# Mutating a Minibinder Against a Carrier Domain-Containing Protein

The target is a carrier domain-containing protein from Streptomyces.

Target sequence: MAVDLAALEKKLLDWVVEWNEGEYDGELDAETDLFAAGVLDSMGFTGLIAYLEDEADIEFDYEHAEEAGAVSLRGLLAYCFPTAAAADA

Starting binder sequence: SSPITRRIFALAKIYVKYLEKIAAIDPELAELARSKMASGKREEYAGLVFKIFEDFAEKTGDEEMKELIKILKANN

Backbone model:
Amino acid sequence: MAVDLAALEKKLLDWVVEWNEGEYDGELDAETDLFAAGVLDSMGFTGLIAYLEDEADIEFDYEHAEEAGAVSLRGLLAYCFPTAAAADA
Amino acid sequence: SSPITRRIFALAKIYVKYLEKIAAIDPELAELARSKMASGKREEYAGLVFKIFEDFAEKTGDEEMKELIKILKANN
Repeated sequence: MAVDLAALEKKLLDWVVEWNEGEYDGELDAETDLFAAGVLDSMGFTGLIAYLEDEADIEFDYEHAEEAGAVSLRGLLAYCFPTAAAADA
Repeated sequence: SSPITRRIFALAKIYVKYLEKIAAIDPELAELARSKMASGKREEYAGLVFKIFEDFAEKTGDEEMKELIKILKANN
């Protein structure tokens, strides 16, 4: 079964908006550095990943994701689904 | 990676380690904690997940877990 990355990316963005209660006042899109921009703290990050794991039925690897530089929604999805992300490019 | 990114990942790995410890003994409790983490609502996360972690650490006598929970609460 192929992963619909566009749909999943939108769900993750909606989740981040809800986590911030719609109050983040900067530019927020799939390329935003979620940590440097102050969009997510550690609670928000672990919550987002738990949500992603449930939605896509995957297990996230924190150790390797950090080294891959997965700091945006698009970066996280590319890390989790490298074959699907490469095909979309 | 940036200092903020390194800190966030370090803290996140602690959260995951505790979920795995809980899941090894009480998988239903671990799933409850995960569902609150995934909810998108900070108050559900803070209000229940830390309580689950604290109660589990107390029941099991896991002093390292107790200390790491203090670090998580202080550094979010």

All structures here are modeled, so read every binding effect as a prediction, not a measurement.

## 1. Ile4 to Val

The starting binder serves as the reference until a mutant outperforms it. Its Ile4, in helix 1, rests on target Phe35. Does predicted binding rise after mutating Ile4 to Val?

Result: No, it stays flat. Valine still reaches Phe35, so isoleucine's extra carbon seems unnecessary.

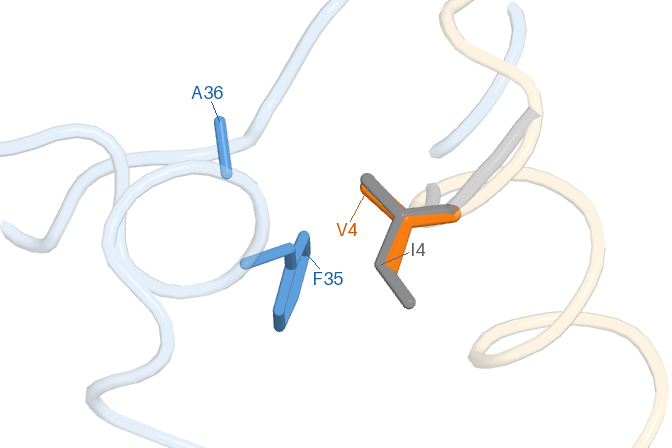
Ile4 to Val, with the old side chain gray, the new one orange, and target Phe35 and Ala36 blue. The close-ups each come from a single predicted structure, whose polar contacts are dashed; the text goes by what most predictions agree on, which may be fewer bonds.

## 2. Ile8 to Phe, Arg34 to Tyr, Gly40 to Tyr

Ile8 in helix 1 contacts target Phe35, Asp41 and Phe45. Arg34 in helix 2 hydrogen-bonds to the target's Ala50 backbone and forms salt bridges with Glu53 and Asp54. Loop residue Gly40 only grazes the target. Would these mutations help or hurt the modeled interaction?

Result: They hurt. Phe8 adds target Leu40 and Ser42, and Tyr40 lies against target Trp15 and Glu18. Tyr34 makes hydrogen bonds but no salt bridges, and binder Lys41 loses its bridge to target Glu18. Lost charge pairing may outweigh the added packing, though no mutation can be singled out.

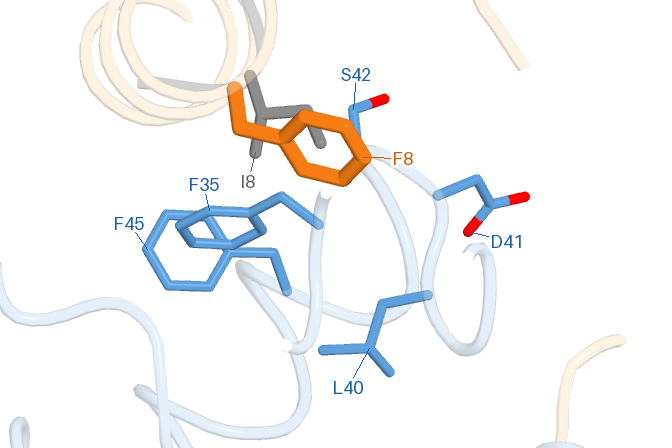
Ile8 to Phe, with target Phe35, Leu40, Asp41, Ser42 and Phe45.

## 3. Lys13 to His

Lys13 in helix 1 touches target Tyr62 and forms salt bridges with Glu63 and Glu66. Is histidine predicted to strengthen or weaken binding?

Result: Neither; predicted binding stays about the same. His13 keeps only the Tyr62 contact. The bridges may contribute little, or a new hydrogen bond from binder Ser1 to target Glu66 may compensate.

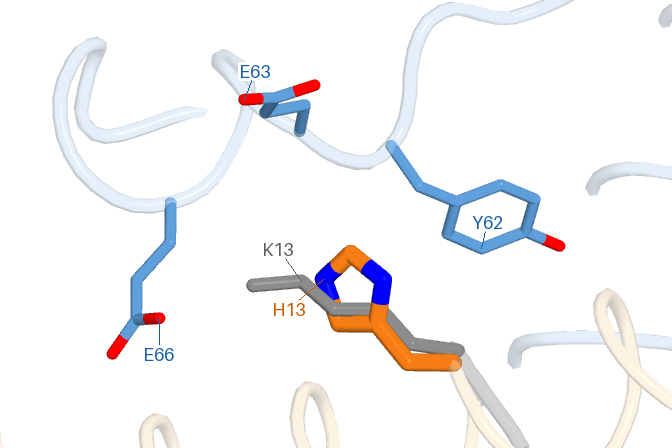
Lys13 to His, with target Tyr62, Glu63 and Glu66.

## 4. Arg42 to Trp

Arg42 in helix 3 leans on target Trp19 and pairs with target Asp41. What happens to predicted affinity when tryptophan is introduced?

Result: It holds steady. Trp42 contacts target Trp19 and Met43, perhaps trading the salt bridge for hydrophobic packing of similar value.

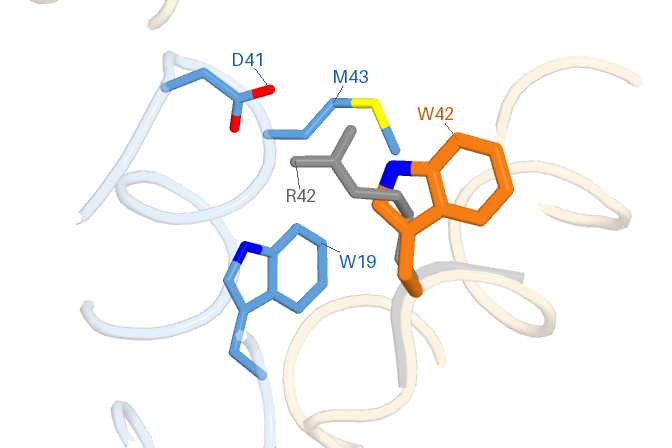
Arg42 to Trp, with target Trp19, Asp41 and Met43.

## 5. Phe9 to Arg, Ala12 to Gly, Ala46 to Val

In helix 1, Phe9 nestles among target Phe35, Phe45, Tyr62, Ala65 and Glu66, while Ala12 meets Phe45 and Tyr62. Ala46 in helix 3 brushes target Met43. How does this mutant compare with the reference?

Result: It is predicted to underperform by a wide margin. Val46 gains contact with Met43, but Arg9 retains only Glu66 and Gly12 hardly reaches the target. Lost packing against the target's aromatic patch is the likely cause.

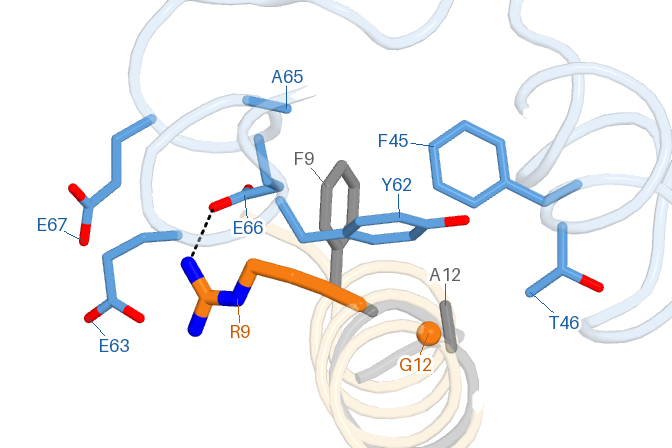
Phe9 to Arg and Ala12 to Gly, with target residues including Phe45, Tyr62, Ala65 and Glu66.

## 6. Ala12 to Asn

Ala12 sets its methyl group against target Phe45 and Tyr62. Which direction does computed affinity move with asparagine?

Result: Downward. Asn12 adds target Thr46, while binder Lys13 loses its salt bridges. Mutant 3 tolerates that loss, so a larger, polar group beside aromatic rings is the likelier problem.

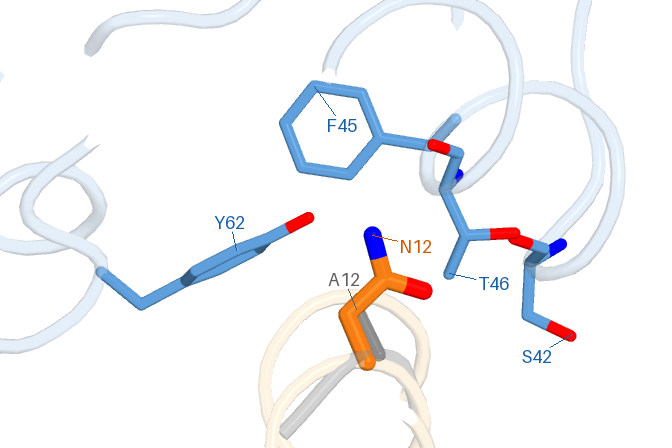
Ala12 to Asn, with target Ser42, Phe45, Thr46 and Tyr62.

## 7. Tyr15 to Phe

Tyr15 in helix 1 lies across target Ser42 and Thr46. Does predicted binding rise once its hydroxyl is removed?

Result: No, it stays flat. Phe15 keeps both contacts and adds target Met43, suggesting that the ring does the work.

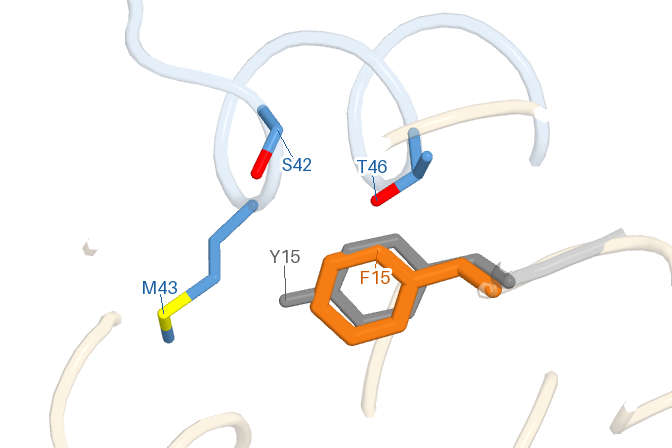
Tyr15 to Phe, with target Ser42, Met43 and Thr46.

## 8. Arg34 to Pro

Arg34 ties helix 2 to target Ala50, Glu53 and Asp54. Would proline help or hurt the modeled interaction?

Result: It hurts. Pro34 makes no lasting contact, and binder Ala38 loses its backbone hydrogen bond to target Trp15. Proline cannot pair with acids and may also distort the helix.

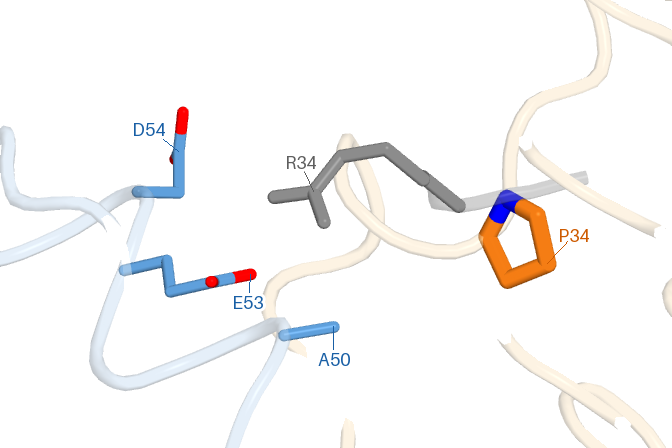
Arg34 to Pro, with target Ala50, Glu53 and Asp54.

## 9. Arg6 to Gly, Ile8 to Pro, Phe50 to Tyr

In helix 1, Arg6 skims target Glu66, and Ile8 contacts target Phe35, Asp41 and Phe45. Phe50 in helix 3 meets target Met43. Is this mutant predicted to strengthen or weaken binding?

Result: It is predicted to weaken binding greatly. Pro8 keeps only Phe35, Tyr50 scarcely reaches Met43, and binder Phe9 loses target Tyr62. Glycine and proline plausibly destabilize helix 1, although Tyr50 may share the blame.

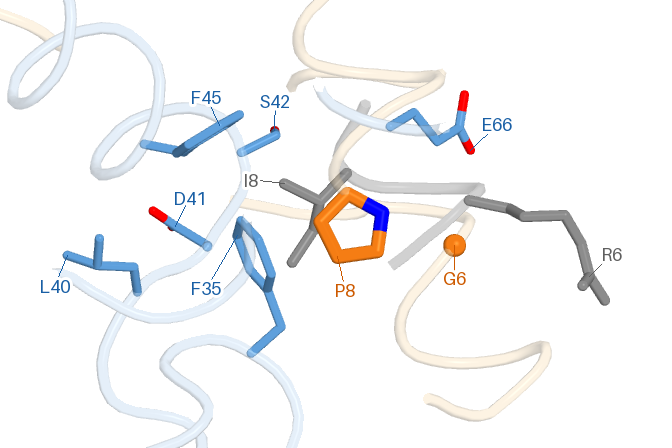
Ile8 to Pro and Arg6 to Gly, with target residues including Phe35, Asp41, Phe45 and Glu66.

## 10. Lys41 to Ile

Loop residue Lys41 forms a salt bridge with target Glu18. What happens to predicted affinity when isoleucine replaces it?

Result: It holds steady. Ile41 merely grazes target Glu18 and Trp19, so this bridge appears dispensable.

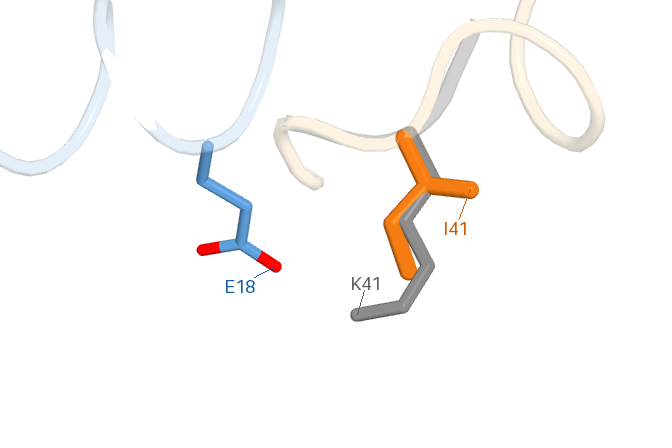
Lys41 to Ile, with target Glu18.

## 11. Met37 to Leu

Met37 in helix 2 rests against target Thr46. How does the leucine mutant compare with the reference?

Result: It is predicted to outperform the reference, and takes its place. Leu37 contacts target Met43 instead, as binder Tyr15 and Ala46 now do too. Closer hydrophobic packing around that methionine probably outweighs losses elsewhere, including binder Tyr45's contact with target Trp19.

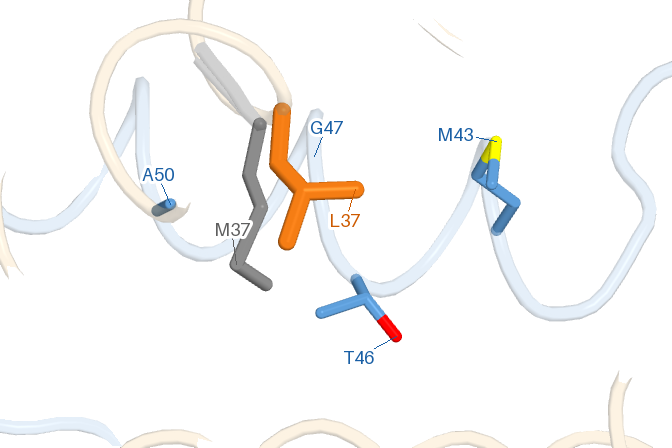
Met37 to Leu, with target Met43, Thr46, Gly47 and Ala50.

## 12. Ile4 to Val, Glu43 to Lys, Asn76 to Ser

Ile4 touches target Phe35. Glu43 in helix 3 makes a backbone hydrogen bond to target Glu21, with their negative charges close together. Terminal Asn76 skims target Asp41 and Met43. Which direction does computed affinity move with these mutations?

Result: Upward, and all three join Leu37 in the new reference. Lys43 forms salt bridges with target Glu21 and Glu23, Val4 keeps Phe35, and Ser76 remains marginal. Turning repulsion into attraction is the likeliest explanation, but Lys43 is not tested alone.

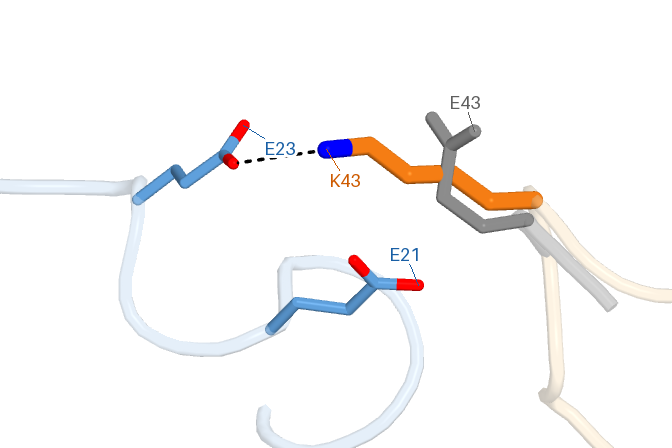
Glu43 to Lys, with target Glu21 and Glu23.

## 13. Leu37 to Phe

Leu37 sits against target Met43. Does predicted binding rise with phenylalanine there?

Result: No, it falls. Phe37 keeps Met43 and adds target Thr46 and Gly47. Despite touching more, the rigid ring may crowd a space that suits leucine.

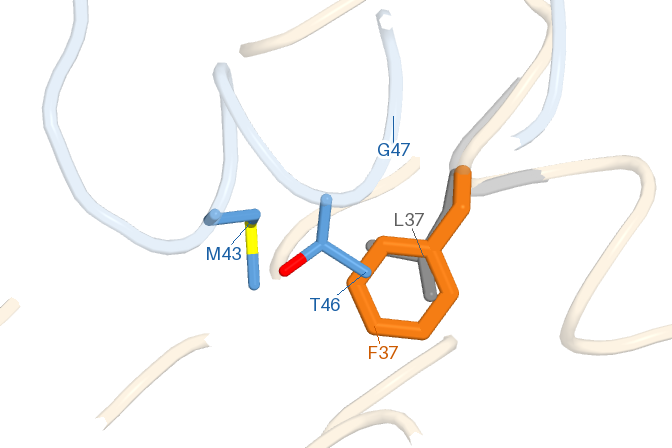
Leu37 to Phe, with target Met43, Thr46 and Gly47.

## 14. Arg42 to Trp

In the current reference, Arg42 still touches target Trp19 but pairs with target Glu23. Would tryptophan help or hurt the modeled interaction here?

Result: It hurts. Trp42 keeps Trp19 but loses the bridge without gaining target Met43. That missing compensation may explain the difference from mutant 4: a mutation's effect can depend on the surrounding sequence.

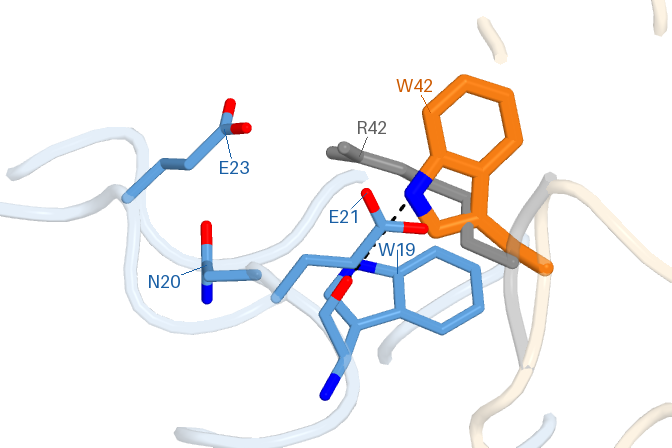
Arg42 to Trp, with target Trp19, Asn20, Glu21 and Glu23.

## 15. Lys13 to Thr

Lys13 contacts target Tyr62 and pairs with Glu63 and Glu66. Is threonine predicted to strengthen or weaken binding?

Result: Neither; predicted binding is about unchanged. Thr13 retains only Tyr62, while binder Gly40 gains a backbone hydrogen bond to target Trp19 and binder Arg42 pairs with target Asp41. As with histidine, the lysine's bridges seem replaceable.

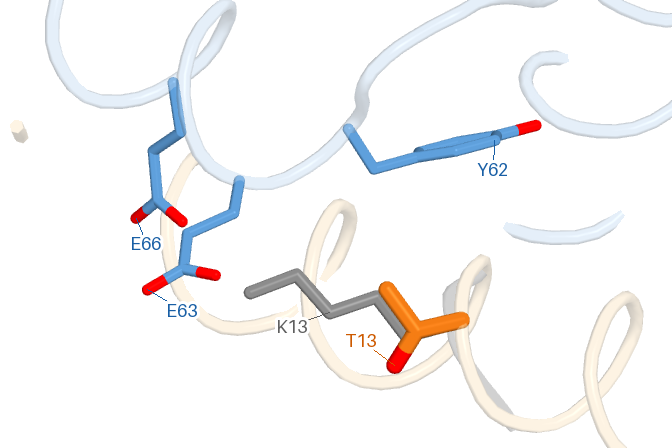
Lys13 to Thr, with target Tyr62, Glu63 and Glu66.

## 16. Ser1 to Ala, Ile8 to Met, Tyr15 to Gln

Terminal Ser1 brushes target Glu66. Ile8 meets target Phe35, Asp41 and Phe45, and Tyr15 covers target Ser42, Met43 and Thr46. What happens to predicted affinity when all three change?

Result: It falls sharply. Ala1 has no stable contact, and Met8 trades Phe45 for Ser42. Gln15 hydrogen-bonds to Ser42 and Thr46, but both it and binder Val49 lose Met43. The new polar bonds probably cannot repay the lost hydrophobic packing, though the mutations' separate effects are unknown.

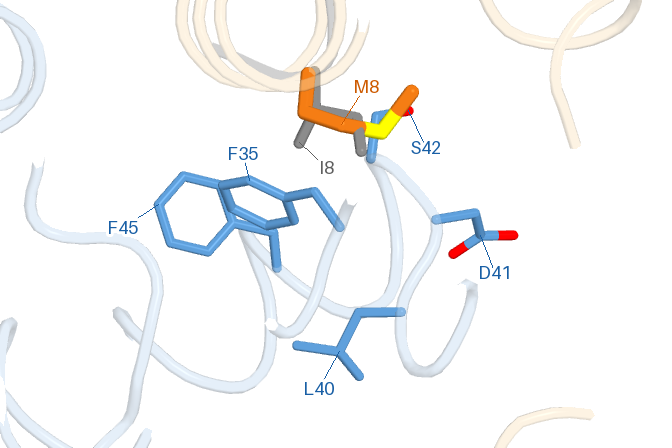
Ile8 to Met, with target Phe35, Leu40, Asp41, Ser42 and Phe45.

## 17. Ala46 to Ile

Ala46 touches target Met43 from helix 3. How does the isoleucine mutant compare with the reference?

Result: It is predicted to roughly match the reference. Ile46 also contacts only Met43, so the extra bulk seems tolerated but unhelpful.

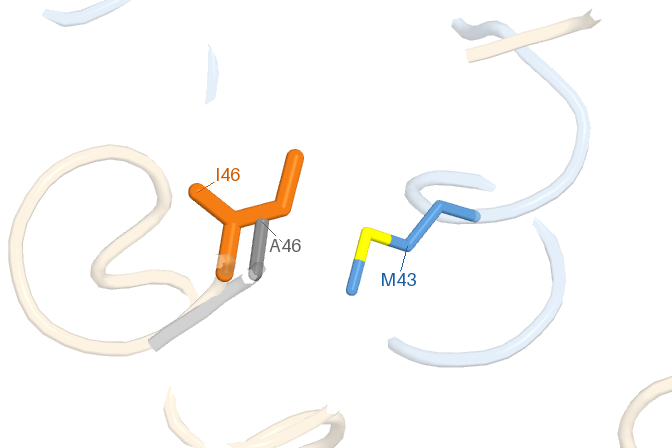
Ala46 to Ile, with target Met43.

## 18. Thr5 to Phe, Arg34 to Leu, Gly40 to Phe

Thr5 in helix 1 touches target Phe35, Arg34 engages target Ala50, Glu53 and Asp54, and Gly40 skims target Trp15, Glu18 and Trp19. Which direction does computed affinity move with these mutations?

Result: Steeply downward. Phe5 adds target Glu66, Gly69 and Val71, and Phe40 presses against Trp15 and Glu18. Leu34 still touches Ala50 but loses the hydrogen bond and salt bridges. That loss fits mutants 2 and 8, although the new rings may also cause strain.

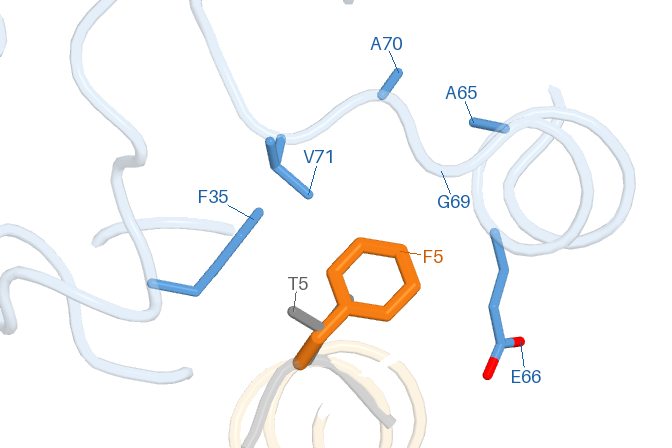
Thr5 to Phe, with target residues including Phe35, Glu66, Gly69 and Val71.

## What this target wants from a binder

Mutant 12 is the best design overall, with a confidently modeled interface and better predicted binding than the start. It carries Ile4 to Val, Met37 to Leu, Glu43 to Lys and Asn76 to Ser.

Final binder sequence: SSPVTRRIFALAKIYVKYLEKIAAIDPELAELARSKLASGKRKEYAGLVFKIFEDFAEKTGDEEMKELIKILKANS

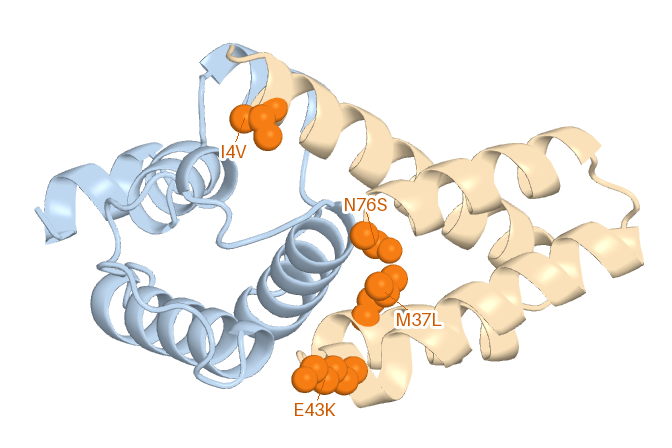
The final complex, with the target pale blue, the binder pale orange, and side chains that differ from the start as orange spheres.

The predictions favor two hydrophobic anchors. Binder Ile8, Phe9 and a small Ala12 fit the target's aromatic patch of Phe35, Phe45 and Tyr62. Around target Met43, the binder does well with leucine at 37 and an aromatic ring at 15, supported by nonpolar residues at 46, 49 and 50.

They also favor positive charges facing selected acids: Arg34 toward target Glu53 and Asp54, Arg42 toward target Glu23, and probably Lys43 toward target Glu21 and Glu23. Charges at binder positions 13 and 41 appear optional.

The predictions argue against proline in the contacting helices, asparagine at 12, phenylalanine at 37, and giving up Arg34 or anchor packing for extra contacts elsewhere.